# Greasy helices, charged edges: designing a binder for a DUF4267 protein

The target is a DUF4267 domain-containing protein from Actinomycetes, and the site studied here poses a two-sided chemical problem. Most of it is a helical surface rich in leucine, valine, alanine and tryptophan, which offers little except shape and grease to hold on to. Around that surface sit arginines and a histidine, which ask for polar or charged partners. A binder has to bury the first kind of surface without leaving the second unsatisfied.

The binder is a minibinder that meets the site with two long helices. Every structure and every outcome below is computed, and no experiment stands behind them.

Target sequence: MAVRAATLAKLHGVTNIAGGLWPLIHMRSFEAVLGPKVDRWLVYTVSGLLVSIGAAQSASSADPAGVRQARRLGMGTALTLGAVDLVYALRRRISRVYLVDAAMEAGWLLAWAATSVDGLGSAKDSP

Starting design: DWDYYPFFAFFSAFLLFLFSVEEEIEEELEEVLESGDEESEEEARELEILLIIVNVHKVLVFPIMMYIWKEYEEEEEEEEEEQ

Predicted structure:
């Protein structure tokens, strides 16, 4: 249902904002949980982008077009973060706590997969 | 030297957001169940999925806050001993 997908978009968006704001507000606690960061400027850059993506998700209109954009942002972000978390945590290049984030990102992907966004005609019209 | 204050304020606000969203979902779920039609069953399932997501985040936020509280206490003790 489009209303429930709009709620998922808002929830995922606010969660992305929260995750990005964490190191921007308090890098020290972020490093305490997720491990020391050699290149903090990259953390700030990723964090700012994540906040921007989450804000776009949260601000999306509740109509099908708005929710589709939020879904694209959410799925793309979740896939990127989940893959990087999994690969580098398993290679022991980043904290193993990132495996928890990988699980959460997989959860977002599954939630979007389980939630219908399009009406019957929308999928047929897409190239 | 309370440089951990922004962290606790931020995570407290996020936790309040999660409780607020949970309440909204529970209210909507109650309304959906009272209507009783077949479309309401699918809506209830979707709302239950959202509720699970919210509760998982709540479960993760509390241990993080407790862990950082312990780090704050250890840091404060070290600063006092060095003075």
């Amino acid at each position: 249902m489009a209303v429930r997908a709009a709620t998922l978009a808002k929830l995922h968006g606010v969660t992305n904002i929260a995750g990005g704001l964490w190191p921007l507000i308090h890098m020290r606690s972020f490093e305490a949980v997720l491990g020391p960061k050699v290149d903090r400027w990259l953390v700030y850059t990723v964090s700012g982008l994540l906040v921007s993506i989450g804000a776009a998700q949260s601000a999306s209109s509740a109509d099908p077009a708005g929710v589709r954009q939020a879904r694209r942002l959410g799925m793309g972000t979740a896939l990127t973060l989940g893959a990087v978390d999994l690969v580098y945590a398993l290679r022991r290049r980043i904290s193993r706590v990132y495996l928890v984030d990988a699980a959460m990102e997989a959860g977002w992907l599954l939630a979007w997969a389980a939630t219908s966004v399009d009406g019957l005609g929308s999928a047929k019209d897409s190239p | 030297d309370w440089d951990y204050y922004p962290f606790f304020a931020f995570f407290s606000a996020f936790l309040l957001f999660l409780f607020s969203v949970e309440e909204e979902i529970e209210e909507e779920l109650e309304e959906v169940l009272e209507s009783g039609d077949e479309e309401s069953e699918e809506e209830a399932r979707e709302l239950e999925i959202l509720l699970i997501i919210v509760n998982v985040h709540k479960v993760l936020v509390f241990p993080i806050m407790m862990y950082i509280w312990k780090e704050y206490e250890e840091e404060e003790e070290e600063e006092e001993e060095e003075q």

The starting design is the first working design. A candidate replaces it only if it is predicted to be better.

## H to Y at position 57

Does H to Y at position 57 strengthen or weaken the complex with the target?

Prediction: it does neither, and the working design stays. H57, on the binder's second helix, packs against the target's T15, M104 and W108. Y57 keeps all three contacts and adds a hydrogen bond to W108. Both side chains are aromatic rings with polar groups, which may be why the swap is tolerated. The extra bond brings no predicted gain.

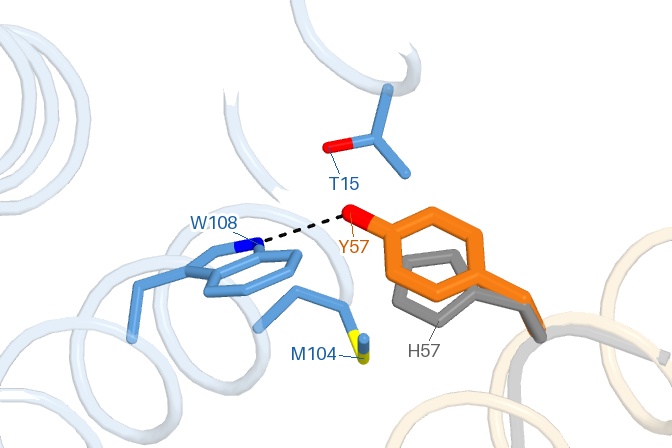
Binder position 57 with the old histidine in gray, the new tyrosine in orange and the target's T15, M104 and W108 in blue. Dashes in these pictures mark polar contacts in a single prediction; only those that persist from model to model count as bonds in the text.

## E to M at position 46, L to V at position 50

Would the candidate with E to M at position 46 and L to V at position 50 bind the target less well than the working design?

Prediction: yes, far less well, so neither mutation is kept. In the working design, E46 lies against the target's M1 and R4, while L50 packs on T7 and L8. The candidate has no reliable predicted pose, so its new contacts cannot be read. M46 gives up a negative charge near R4 and V50 is shorter than leucine. Either could plausibly matter, but the pair cannot be separated.

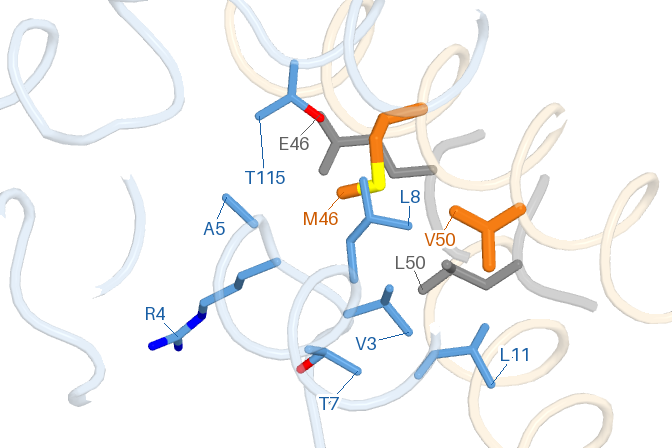
E to M at position 46 and L to V at position 50, drawn with target residues including R4, T7 and L8.

## L to M at position 50, E to D at position 75

Does the candidate with L to M at position 50 and E to D at position 75 enhance binding of the binder to the target?

Prediction: no, binding is unaltered, and the working design stays. M50 keeps T7 and swaps L8 for R4. D75 preserves the salt bridge that E75 makes with the target's R28. Methionine is also long and greasy, and aspartate carries the same charge as glutamate, so the chemistry probably changes little.

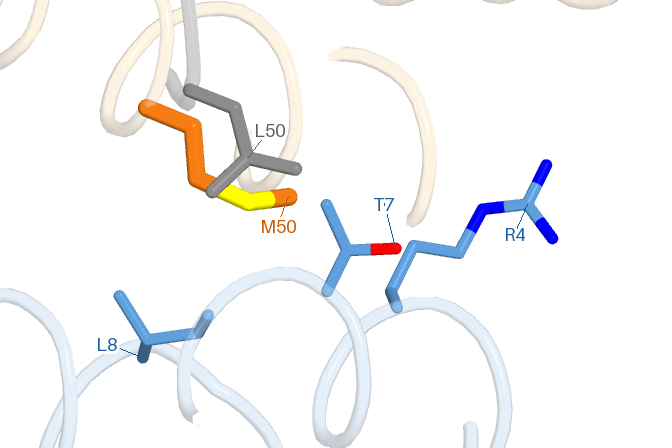
L to M at position 50, beside the target's R4, T7 and L8.

## F to Y at position 14, L to Y at position 47

Do F to Y at position 14 and L to Y at position 47 help or hurt?

Prediction: they help, by a plain margin, and both are carried forward. F14, on the first helix, touches only the target's A18. Y14 reaches V14, T15 and A18, and hydrogen-bonds to T15. At position 47, leucine and tyrosine both pack on R4. The new contacts point to Y14 as the likelier source of the gain, though the two mutations were never tested apart.

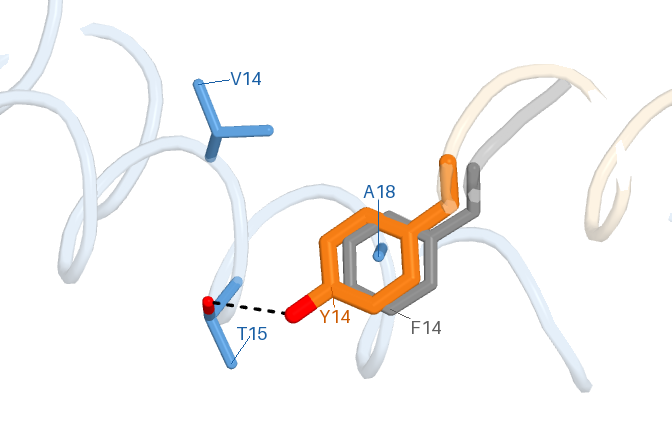
F to Y at position 14, with the target's V14, T15 and A18.

## Y to E at position 47, L to M at position 50

Do Y to E at position 47 and L to M at position 50 strengthen or weaken the complex with the target?

Prediction: they do neither, and the working design keeps Y47 and L50. E47 still lies against the target's R4, and M50 holds R4, T7 and L8. Glutamate's charge should suit an arginine neighbor, but no salt bridge appears in the model, which may be why nothing is gained.

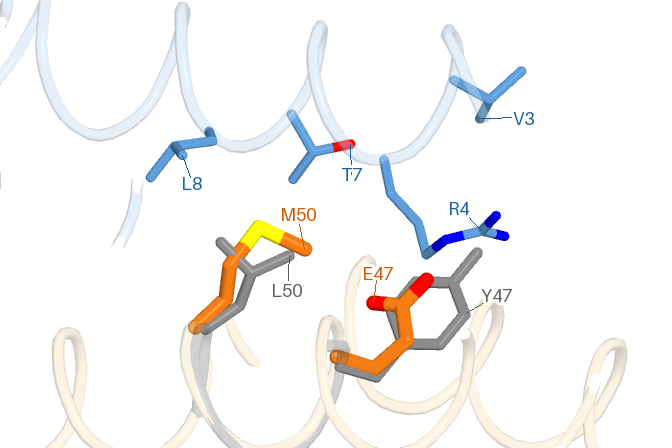
Y to E at position 47 and L to M at position 50, near the target's V3, R4, T7 and L8.

## P to A at position 6

Would the candidate with P to A at position 6 bind the target less well than the working design?

Prediction: yes, far less well, so P6 stays. The contacts do not explain this: both P6 and A6 only graze the target's I25, and D3 even gains packing on H26. Proline is more rigid than alanine, so the loss may lie in the shape of the first helix near its start, but that is an inference.

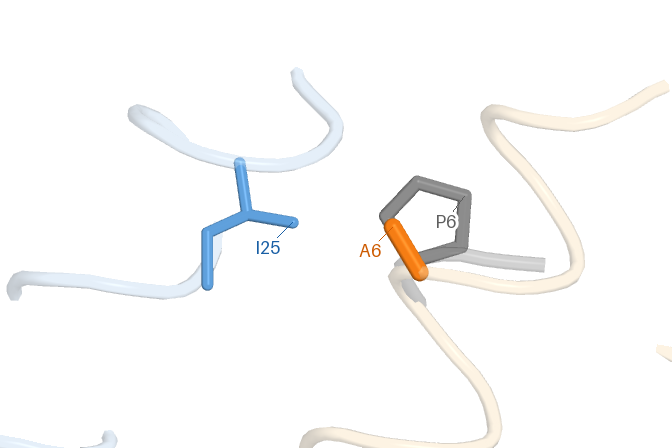
P to A at position 6, next to the target's I25.

## E to I at position 43, Y to F at position 67

Does the candidate with E to I at position 43 and Y to F at position 67 enhance binding of the binder to the target?

Prediction: no, it reduces binding, and the working design is unchanged. E43 packs on the target's R4 and forms a salt bridge with it; I43 keeps only the packing. F67 touches A32 and V33 just as Y67 does, but lacks the hydroxyl. The lost charge pair is the visible change, yet the contacts do not prove that it causes the drop.

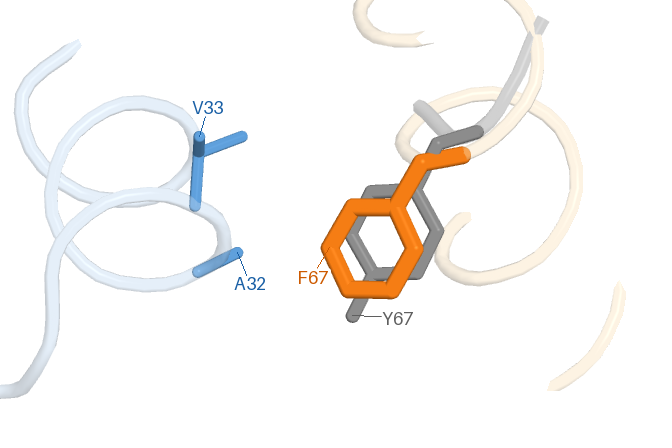
Y to F at position 67, against the target's A32 and V33.

## F to L at position 10

Does F to L at position 10 help or hurt?

Prediction: it helps, by a large margin, and L10 joins the working design. F10 packs on the target's A18, L21, W22 and I25, and L10 touches the same four residues. The binder's P6 also settles against I25. A smaller, flexible side chain may fit this greasy patch with less strain than a ring, although the contact list alone cannot show that.

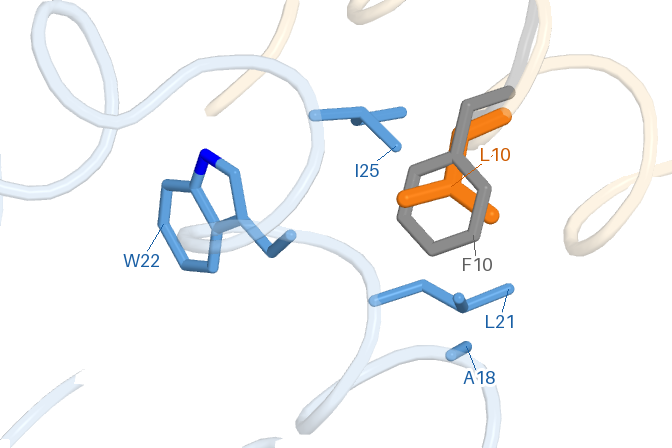
F to L at position 10, within the target's A18, L21, W22 and I25.

## E to M at position 75

Does E to M at position 75 strengthen or weaken the complex with the target?

Prediction: it does neither, and E75 stays. E75 forms a salt bridge with the target's R28; M75 merely packs on that arginine. The greasy contact may make up for the lost charge pair, or the pair may contribute little to the prediction.

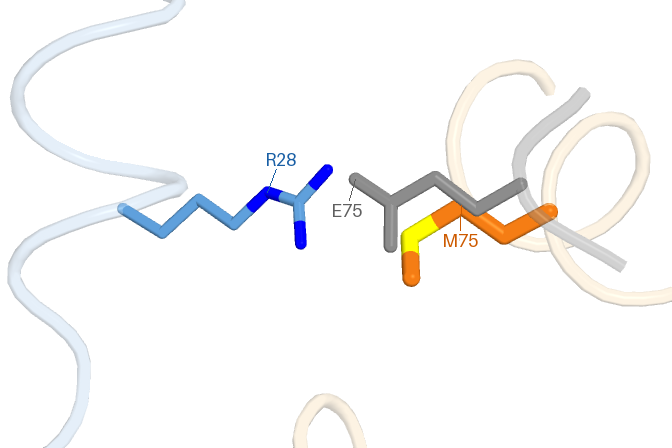
E to M at position 75, beside the target's R28.

## D to W at position 3, I to F at position 53

Would the candidate with D to W at position 3 and I to F at position 53 bind the target less well than the working design?

Prediction: yes, far less well, and both mutations are dropped. D3 bonds to the target's H26 through both backbone and side chain, and forms a salt bridge with R28. I53 packs on L11 and W108. The candidate yields no trustworthy pose. Tryptophan cannot replace aspartate's charge, and phenylalanine is bulkier than isoleucine; either change could be responsible.

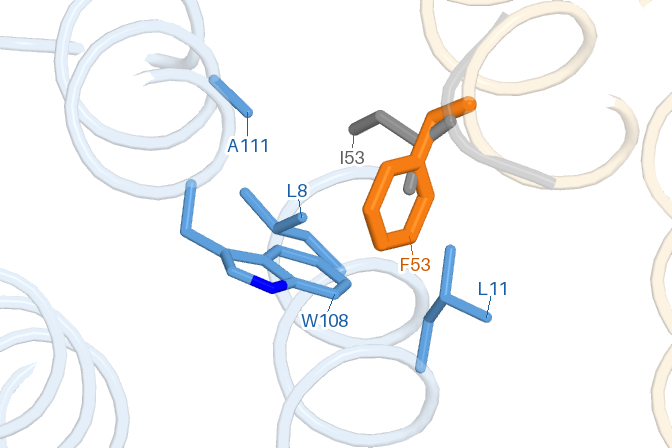
I to F at position 53, laid onto the earlier design's pose, with the target's L8, L11, W108 and A111.

## E to A at position 43

Does the candidate with E to A at position 43 enhance binding of the binder to the target?

Prediction: no, binding is unaltered, and E43 stays. A43 still touches the target's R4 but loses the salt bridge, and L10 loses its contact with A18. With the mutation isolated, the charge pair at this position looks dispensable in the prediction.

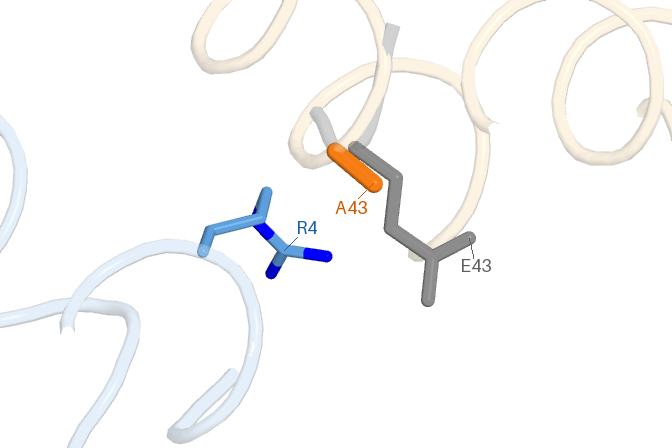
E to A at position 43, facing the target's R4.

## E to M at position 43, E to K at position 75

Do E to M at position 43 and E to K at position 75 help or hurt?

Prediction: neither, and the working design stays. M43 packs on the target's R4 without the salt bridge. K75 places a positive charge close to R28, also positive, where E75 had paired with it. That should be unfavorable, but lysine's flexibility may let it avoid the worst of the repulsion.

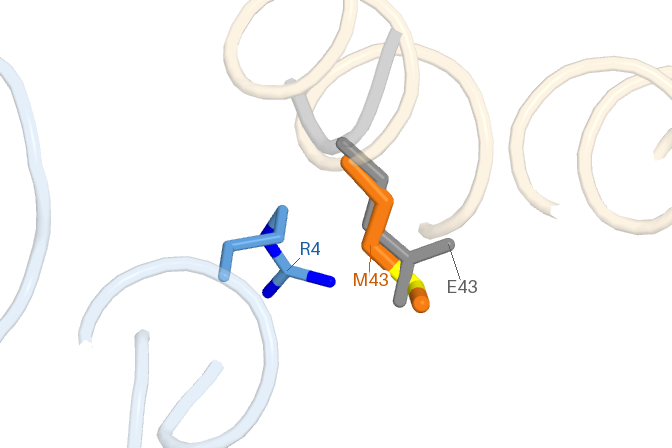
E to M at position 43, against the target's R4.

## F to L at position 7, Y to H at position 14

Do F to L at position 7 and Y to H at position 14 strengthen or weaken the complex with the target?

Prediction: they weaken it, by a large margin, so F7 and Y14 remain. L7 keeps the target's W22 and H26 but loses S29. H14 keeps T15 and A18 but loses V14 and the hydrogen bond to T15. Nearby, D3 loses its hydrogen bonds to H26 and its salt bridge with R28. These losses fit the poor prediction, but do not say which mutation causes it.

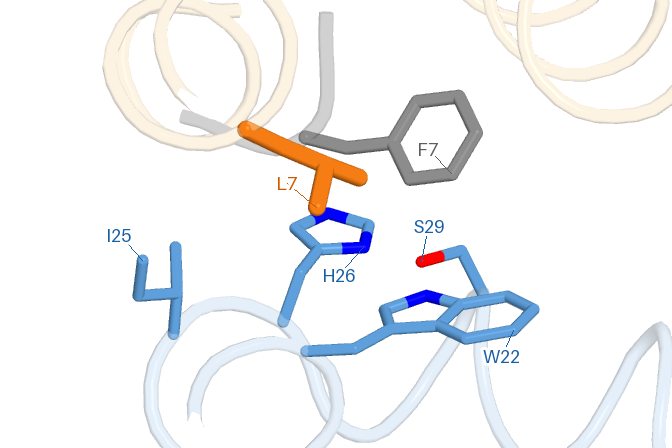
F to L at position 7, near the target's W22, I25, H26 and S29.

## Y to L at position 4, F to I at position 7

Would the candidate with Y to L at position 4 and F to I at position 7 bind the target less well than the working design?

Prediction: no, about as well, and the working design stays. L4 has only a marginal contact with the target's H26, and I7 loses S29 while keeping W22 and H26. D3 loses its side-chain hydrogen bond and salt bridge. The binder's W2, however, now packs on H26, R28 and S29, and its large ring may compensate.

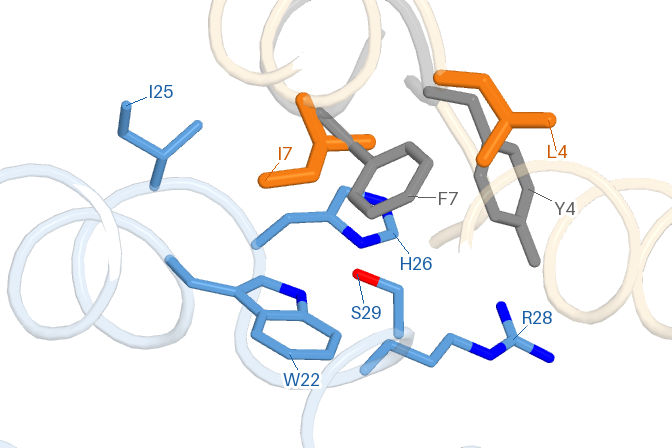
Y to L at position 4 and F to I at position 7, with the target's W22, I25, H26, R28 and S29.

## D to S at position 1, V to L at position 21

Does the candidate with D to S at position 1 and V to L at position 21 enhance binding of the binder to the target?

Prediction: yes, it enhances binding by a plain margin, and both mutations are carried forward. V21 has no steady contact, whereas L21 packs on the target's T7 and L11, probably because leucine is longer. S1 only skims R28. E46 also gains packing on T115, while D3 trades its backbone hydrogen bond for packing on H26. L21 is the likelier contributor, but the pair was not split.

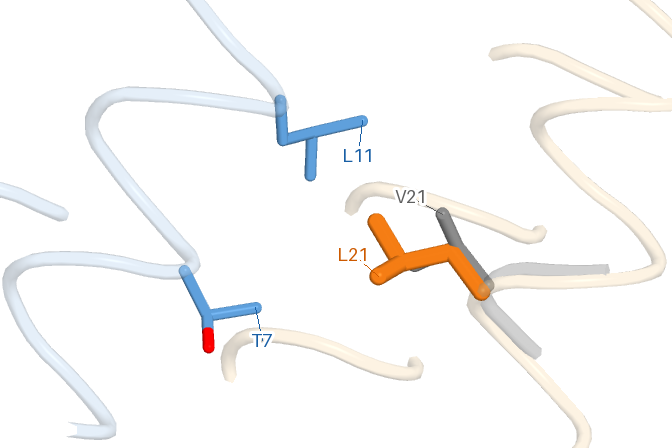
V to L at position 21, reaching toward the target's T7 and L11.

## L to I at position 50

Does L to I at position 50 help or hurt?

Prediction: neither, and L50 stays. L50 packs on the target's R4, T7 and L8; I50 keeps R4 and T7 but loses L8. The two side chains are equally greasy and similar in size, which may explain the tolerance.

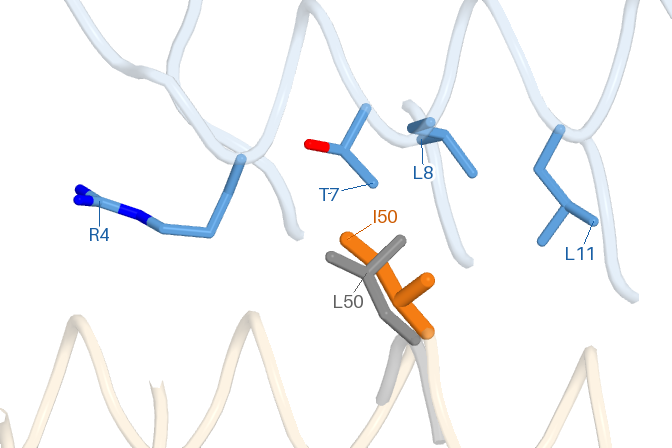
L to I at position 50, among the target's R4, T7, L8 and L11.

## F to M at position 11, E to R at position 74

Do F to M at position 11 and E to R at position 74 strengthen or weaken the complex with the target?

Prediction: they do neither, and the working design stays. F11 packs on the target's W22; M11 loses that and just reaches A18. Position 74 has no steady contact with either residue. Methionine at least keeps position 11 greasy, which may soften the loss.

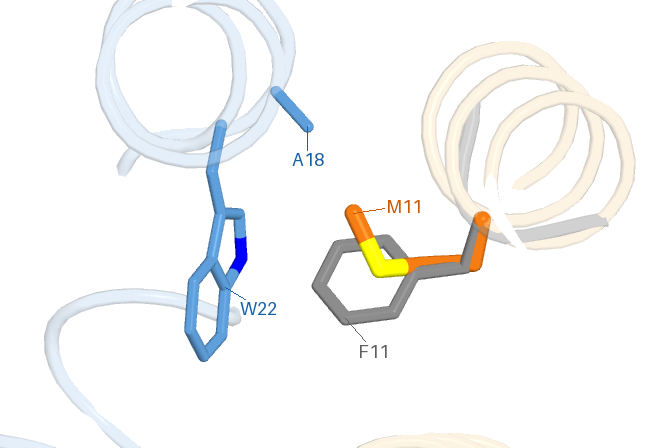
F to M at position 11, near the target's A18 and W22.

## F to K at position 11, L to F at position 21

Would the candidate with F to K at position 11 and L to F at position 21 bind the target less well than the working design?

Prediction: yes, far less well, and neither mutation is kept. F11 packs on the target's W22, and L21 on T7 and L11. The candidate has no dependable pose. K11 brings a charge to a greasy surface and F21 adds bulk, so either may be at fault.

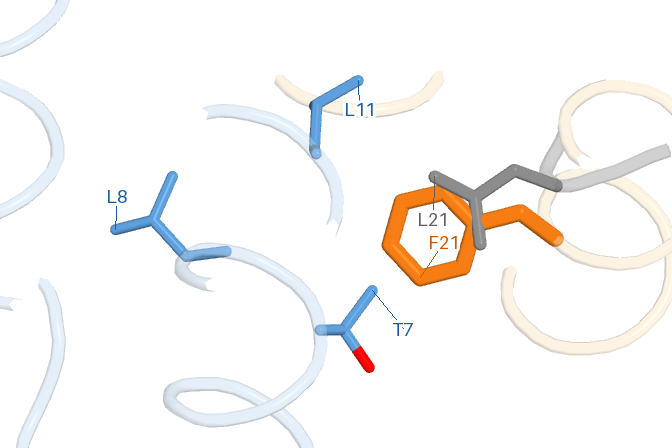
L to F at position 21, laid onto the earlier design's pose, with the target's T7, L8 and L11.

## The final design

The overall best is the working design carrying S1, L10, Y14, L21 and Y47. It is predicted to be far better than the start, with a confident modelled interface.

Final design: SWDYYPFFALFSAYLLFLFSLEEEIEEELEEVLESGDEESEEEAREYEILLIIVNVHKVLVFPIMMYIWKEYEEEEEEEEEEQ

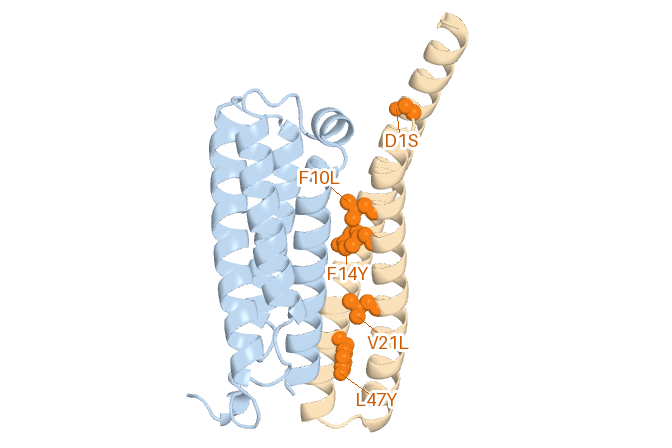
The whole final complex, with the target in pale blue, the binder in pale orange and the side chains that differ from the start as orange spheres.

## What this target wants from a binder

The predictions favor a greasy core on both binder helices. On the first, L10 fills the patch formed by the target's A18, L21, W22 and I25, and leucine is clearly preferred there to phenylalanine. L21 covers T7 and L11, and is probably better than valine. On the second, I53 and V54 meet L11, and position 50 accepts leucine, methionine or isoleucine; valine appeared only in a failed pair.

Polar groups pay where they have a partner. Y14 combines packing with a hydrogen bond to T15, and is the likely source of an early gain. D3 serves H26 and R28, and is worth keeping, though its loss was tested only alongside another mutation. E46 ends up with a salt bridge to R4 and a hydrogen bond to the backbone of S116. By contrast, the salt bridges from E43 and E75 look replaceable: alanine at 43 and methionine at 75 are each predicted to do about as well.

Keep P6, whose loss is costly for reasons the contacts do not show. Be wary of lysine at 11 and of extra bulk at 21 or 53, remembering that these warnings come from paired mutations. Above all, the predictions favor side chains that fit the greasy surface over simply larger ones, with polar groups placed where the target can answer them.